Engineer: An arginine on a target helix stands beside a patch of hydrophobic side chains, offering both a charge and a long carbon stem. The protein is a DUF982 domain-containing protein from Rhizobium sp. Root1204.

Target sequence: MPVRWREPVNIKAPVSGDVRVDGPFEALIVLLEEWPDLRGSGYVRARSMCRAAVAGHKDAEDARKIFVVAAKEAKLLH

Starting minibinder, 67 residues: SPAKAARAARLRDLLLEIIDVQGELDEAVAEAIRQGGKPDEALANRLSQINARLAELKRELDEVERQ

How do they meet?

Analyst: Every structure and outcome here is a computer prediction, with nothing measured. The binder's first helix lays R12, L15, L16, I18 and I19 across target F25, L28, I29, L32, R51 and V54. Binder D20 pairs with that arginine, R51, and binder D26 with target R47.

Engineer: The first trial replaces D with F at binder position 20, the salt-bridge partner of target R51. What happens?

Analyst: It is expected to hurt badly, and no reliable pose emerges. A ring cannot supply the negative charge that R51 probably needs.

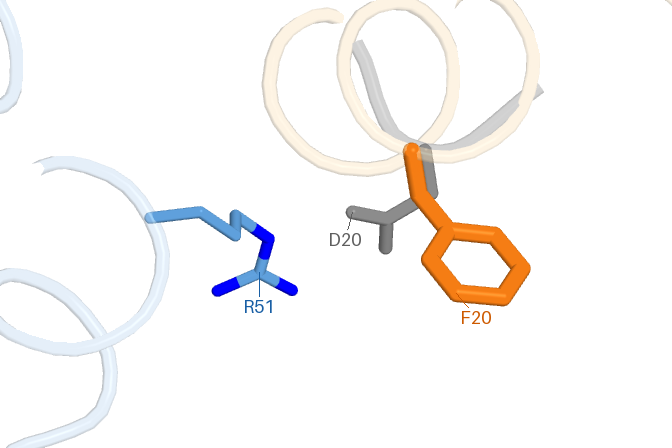
D to F at position 20 near target R51, overlaid on the earlier pose, with the old side chain gray, the new orange and target residues blue. Dashes in these pictures mark polar contacts in a single prediction; the text follows the consensus of the predictions, so the two can differ.

Engineer: What about D to S at position 62, on the second helix, with no lasting target contact?

Analyst: It scores above the start and becomes the template, the design that later replacements build on. Serine makes no steady contact either, so any effect seems indirect. Binder R12 moves from target F25 to V54, L16 leaves F25, L15 gains L28, and I19 gains R51.

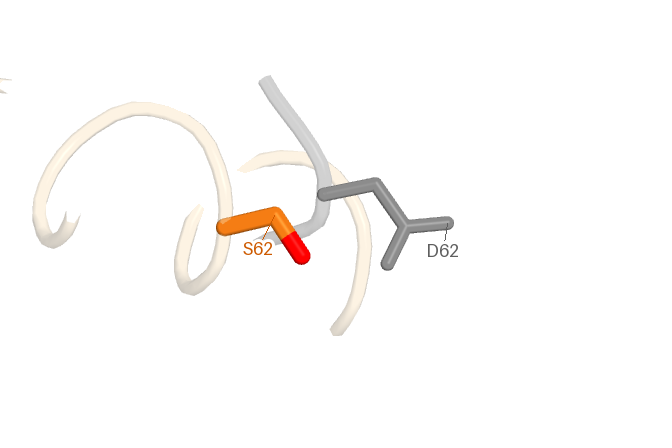
D to S at position 62, with no target residue close enough to draw.

Engineer: And A to I at binder position 32, also off the interface?

Analyst: That is inferior by the score. Isoleucine finds no steady partner, and binder R12 regains target F25. The contacts offer no clear explanation.

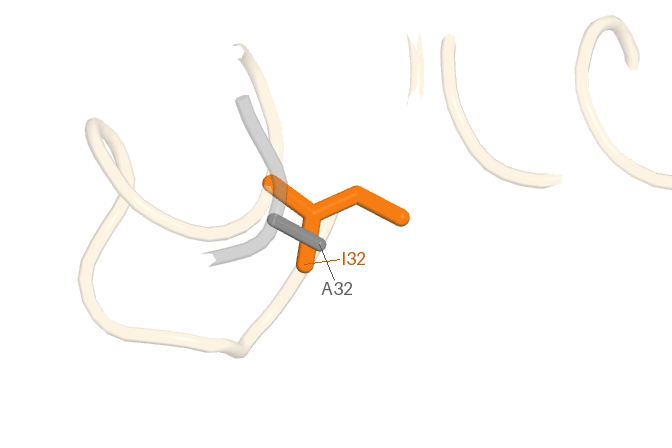
A to I at position 32, with no target residue within drawing range.

Engineer: Binder R12 rests on target V54 and hydrogen-bonds to its backbone. How does R to V at position 12 fare?

Analyst: It is predicted to be strongly deleterious, leaving the placement uncertain. Valine presumably lacks the reach, and its side chain cannot donate that bond.

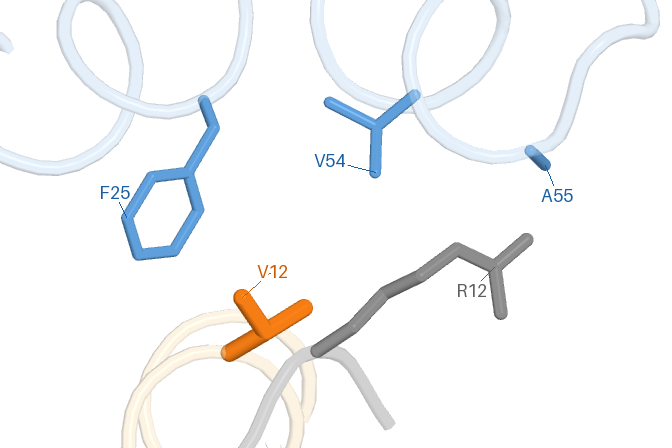
R to V at position 12, with target F25, V54 and A55.

Engineer: Binder I19 sits against target L28, L32, R47 and R51. What of I to E at position 19?

Analyst: It scores far below the template, without a dependable pose. Despite the nearby arginines, a charge is probably costly to bury beside the leucines.

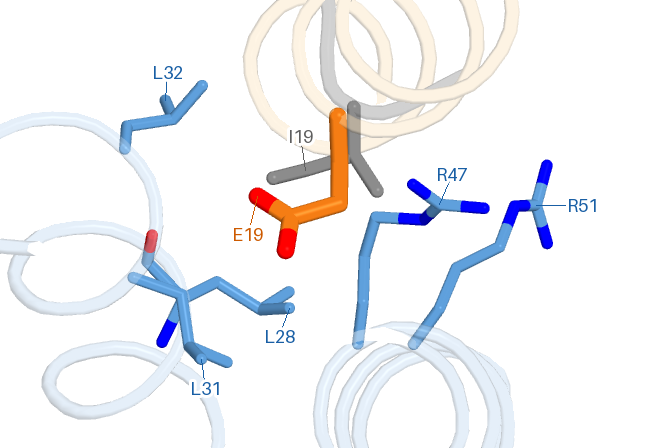
I to E at position 19, overlaid on the earlier pose, with target L28, L31, L32, R47 and R51.

Engineer: Take L to Q at position 16, where leucine contacts target R51, V54 and A55.

Analyst: This is computed to be very unfavorable, and no convincing complex forms. A polar amide likely suits this largely hydrophobic spot poorly.

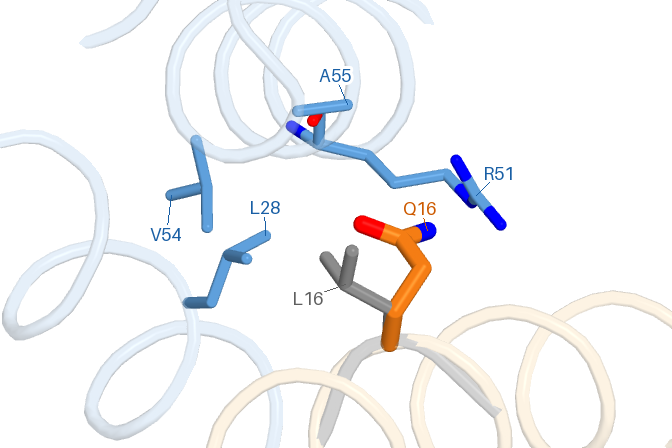
L to Q at position 16, overlaid on the earlier pose, with target L28, R51, V54 and A55.

Engineer: And L to I at position 16, from those same contacts?

Analyst: That is far inferior by the score. Isoleucine keeps target R51 but trades V54 and A55 for F25, while binder I19 loses R51. Branching next to the backbone apparently spoils the fit, even at equal size.

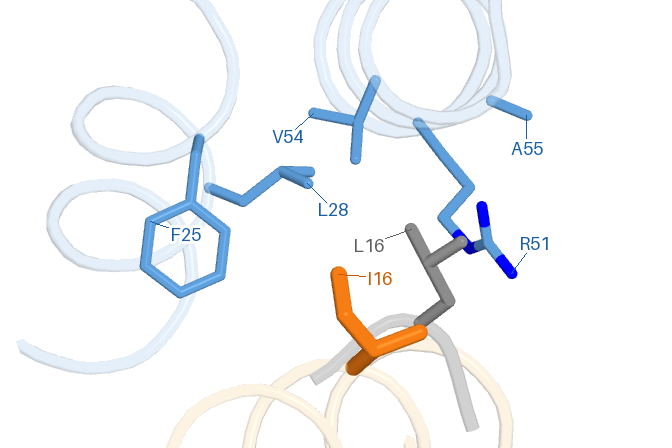
L to I at position 16, with target F25, L28, R51, V54 and A55.

Engineer: What does L to E at position 16 do, in that spot by target R51?

Analyst: It is expected to hurt greatly, with no trustworthy pose. Any attraction to R51 probably cannot repay the loss of leucine's hydrophobic fit.

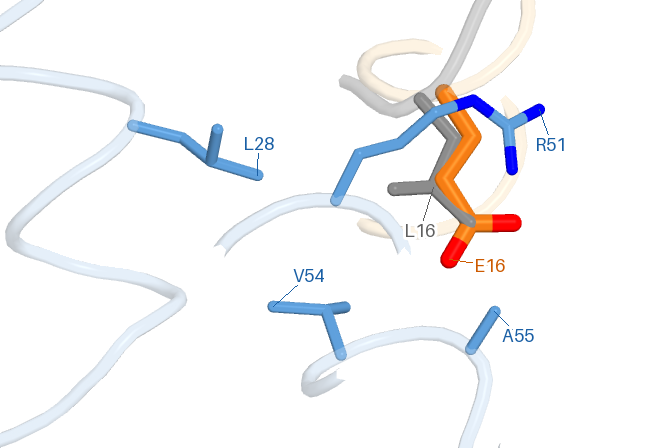
L to E at position 16, overlaid on the earlier pose, with target L28, R51, V54 and A55.

Engineer: Binder I18 leans on target L32. How about I to W at position 18?

Analyst: The variant scores well below the template. Tryptophan still meets L32, but binder Q22 loses it, L15 loses target L28, and R12 swaps V54 for F25. The bulky ring may displace the helix.

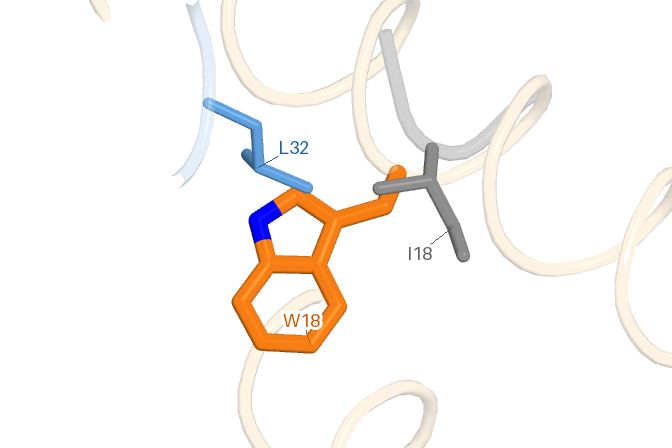
I to W at position 18, with target L32.

Engineer: Consider I to F at position 19, amid target L28, L32, R47 and R51.

Analyst: It is predicted to be highly deleterious, and the docking becomes unreliable. With the glutamate result, this suggests the site needs a compact shape as well as hydrophobicity.

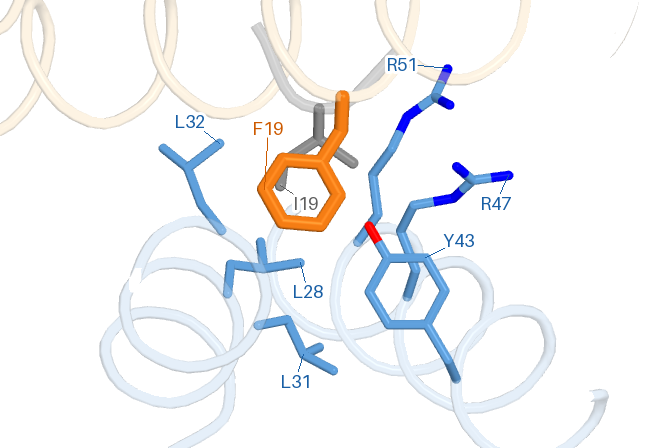
I to F at position 19, with target L28, L31, L32, Y43, R47 and R51.

Engineer: Binder Q22 lies against target L32. What comes of Q to R at position 22?

Analyst: It is superior by the score and becomes the template. Arginine keeps L32, perhaps through its long stem. Yet it sits near the like charge of target R39, and binder D26 loses a salt bridge to R39, so the contacts leave the gain unexplained.

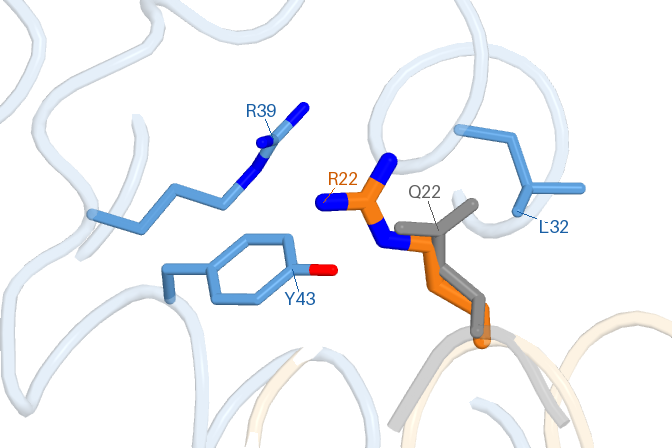
Q to R at position 22, with target L32, R39 and Y43.

Engineer: On this template, I19 still touches target L28, L32, R47 and R51. How does I to E at position 19 do here?

Analyst: Again it is computed to be very unfavorable, with no settled pose. The likely cost of burying a charge remains.

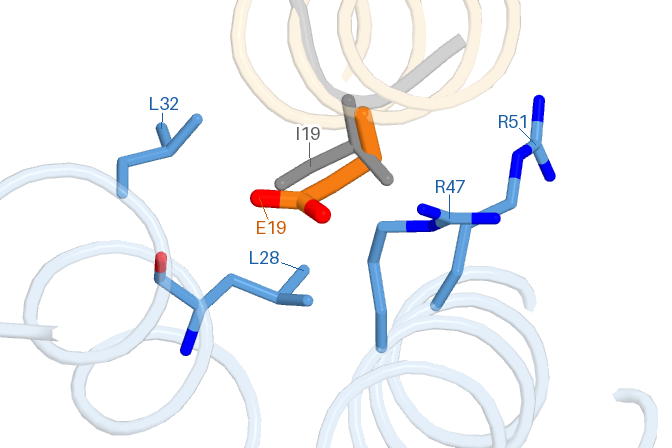
I to E at position 19, overlaid on the earlier pose, with target L28, L32, R47 and R51.

Engineer: On the second helix, binder K58 forms a salt bridge with target E33. What about K to Y at position 58?

Analyst: Expect it to hurt considerably. Tyrosine only grazes target L32, and binder R12, L15 and I19 lose V54, L28 and R51 respectively. The charge pair may help hold the whole binder in register.

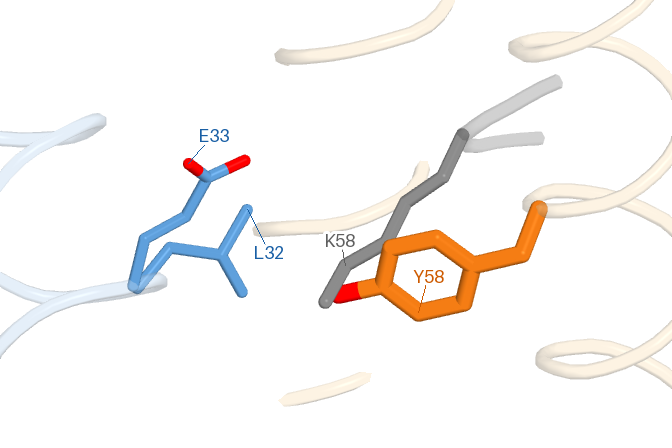
K to Y at position 58, with target L32 and E33.

Engineer: And D to N at position 20, opposite target R51?

Analyst: It scores far below the template and yields no credible pose. Asparagine is close to aspartate in shape, so this and the phenylalanine result point to the charge itself.

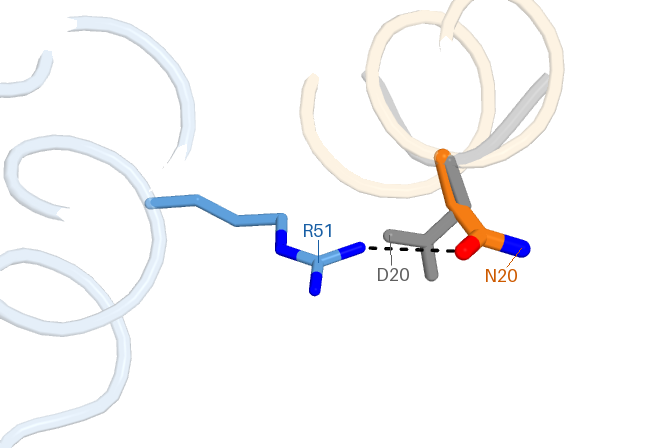
D to N at position 20, with target R51.

Engineer: How does L to V at position 16 fare, where leucine reaches target R51, V54 and A55?

Analyst: It is predicted to be severely deleterious. Like isoleucine, valine contacts F25 and R51 but misses V54 and A55. All the variants here suggest a need for leucine's particular nonpolar shape.

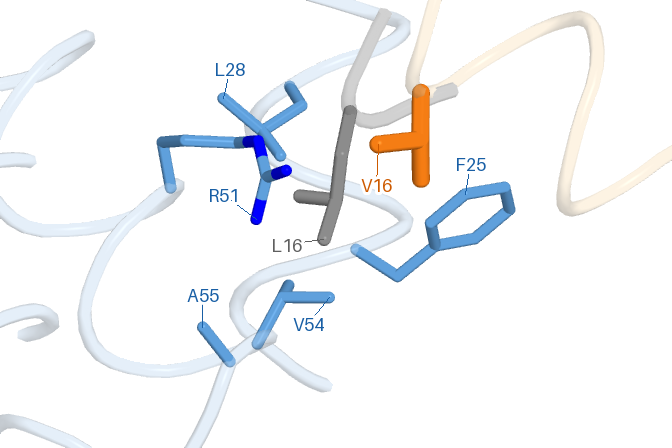
L to V at position 16, with target F25, L28, R51, V54 and A55.

Engineer: Binder L61 has no regular target partner. What of L to Y at position 61?

Analyst: This is predicted to be beneficial, and it joins the template. Tyrosine reaches target F25 from the second helix, plausibly covering more of that ring without disturbing the first helix.

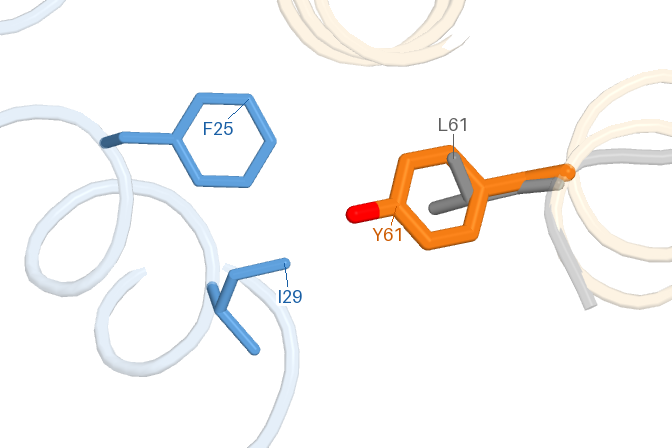
L to Y at position 61, with target F25 and I29.

Engineer: Binder G23 just brushes target R47. What about G to Q at position 23?

Analyst: It is computed to be unfavorable. Glutamine lies against R47, but binder D26 loses its hydrogen bond and packing with target Y43. The added contact probably costs a more useful one.

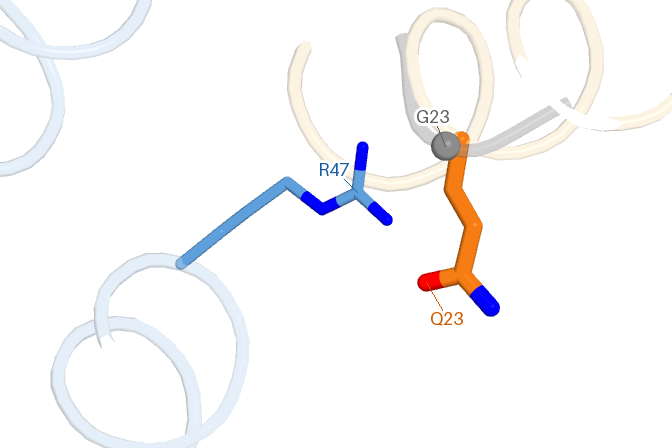
G to Q at position 23, with target R47.

Engineer: And L to M at position 11, which only skims target F25?

Analyst: That is predicted to be neutral, so the template stays. Methionine skims F25 too, suggesting a tolerant edge position. Binder R12 gains a hydrogen bond to target V54's backbone, without evident benefit.

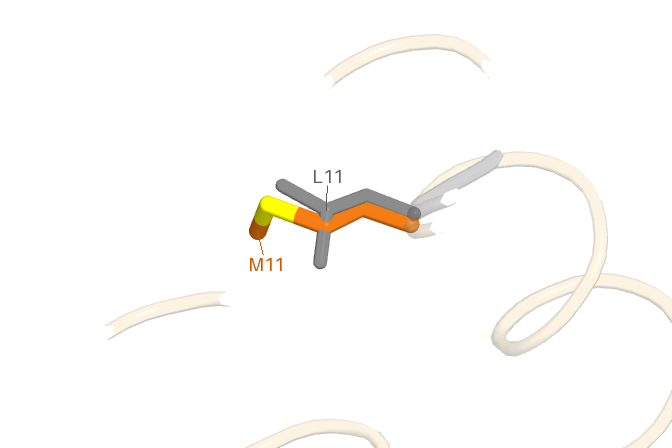
L to M at position 11, with no target residue near enough to draw.

Engineer: What about A to I at position 5, which has no steady target contact?

Analyst: It scores level with the template and is not kept. Isoleucine finds no lasting contact either, which probably explains the indifference.

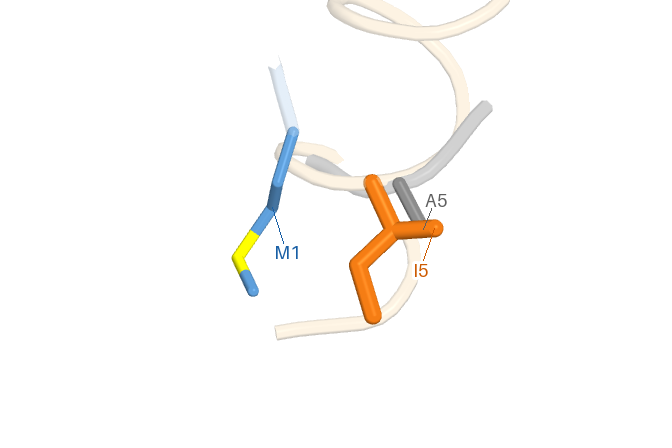
A to I at position 5, with target M1.

Engineer: Which design is best overall?

Analyst: The one carrying D to S at position 62, Q to R at position 22 and L to Y at position 61. It scores far above the start, with a confidently predicted interface.

Final sequence: SPAKAARAARLRDLLLEIIDVRGELDEAVAEAIRQGGKPDEALANRLSQINARLAELKREYSEVERQ

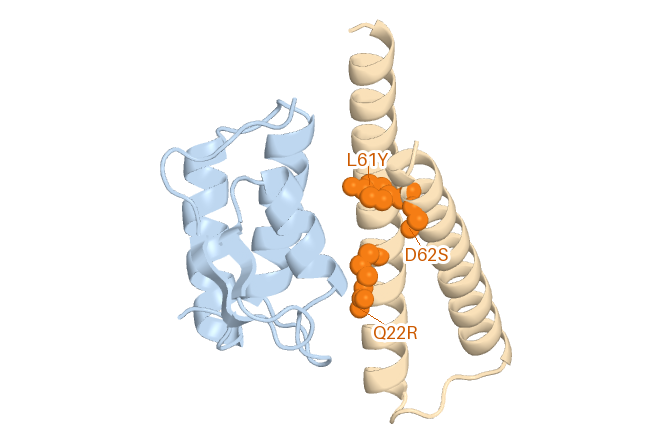
The final complex, with the target pale blue, the binder pale orange and side chains that differ from the start as orange spheres.

Engineer: So what does this target want from a binder?

Analyst: The predictions favor a closely fitted aliphatic core: binder L16 against target R51, V54 and A55, I19 against L28, L32, R47 and R51, and I18 on L32. Binder L15 covers F25, L28 and I29, though it is never varied.

Around that core, they favor a negative charge at position 20 for target R51, lysine at 58 for E33, arginine at 12 for V54, arginine at 22 by L32, and tyrosine at 61 for F25. Serine is preferred to aspartate at 62, away from the target. Binder D26, also unvaried, engages target Y43 and R47.

They disfavor polar or beta-branched residues at 16, glutamate or phenylalanine at 19, tryptophan at 18, valine at 12, added bulk at 23 or 32, and giving up the salt bridges at 20 and 58.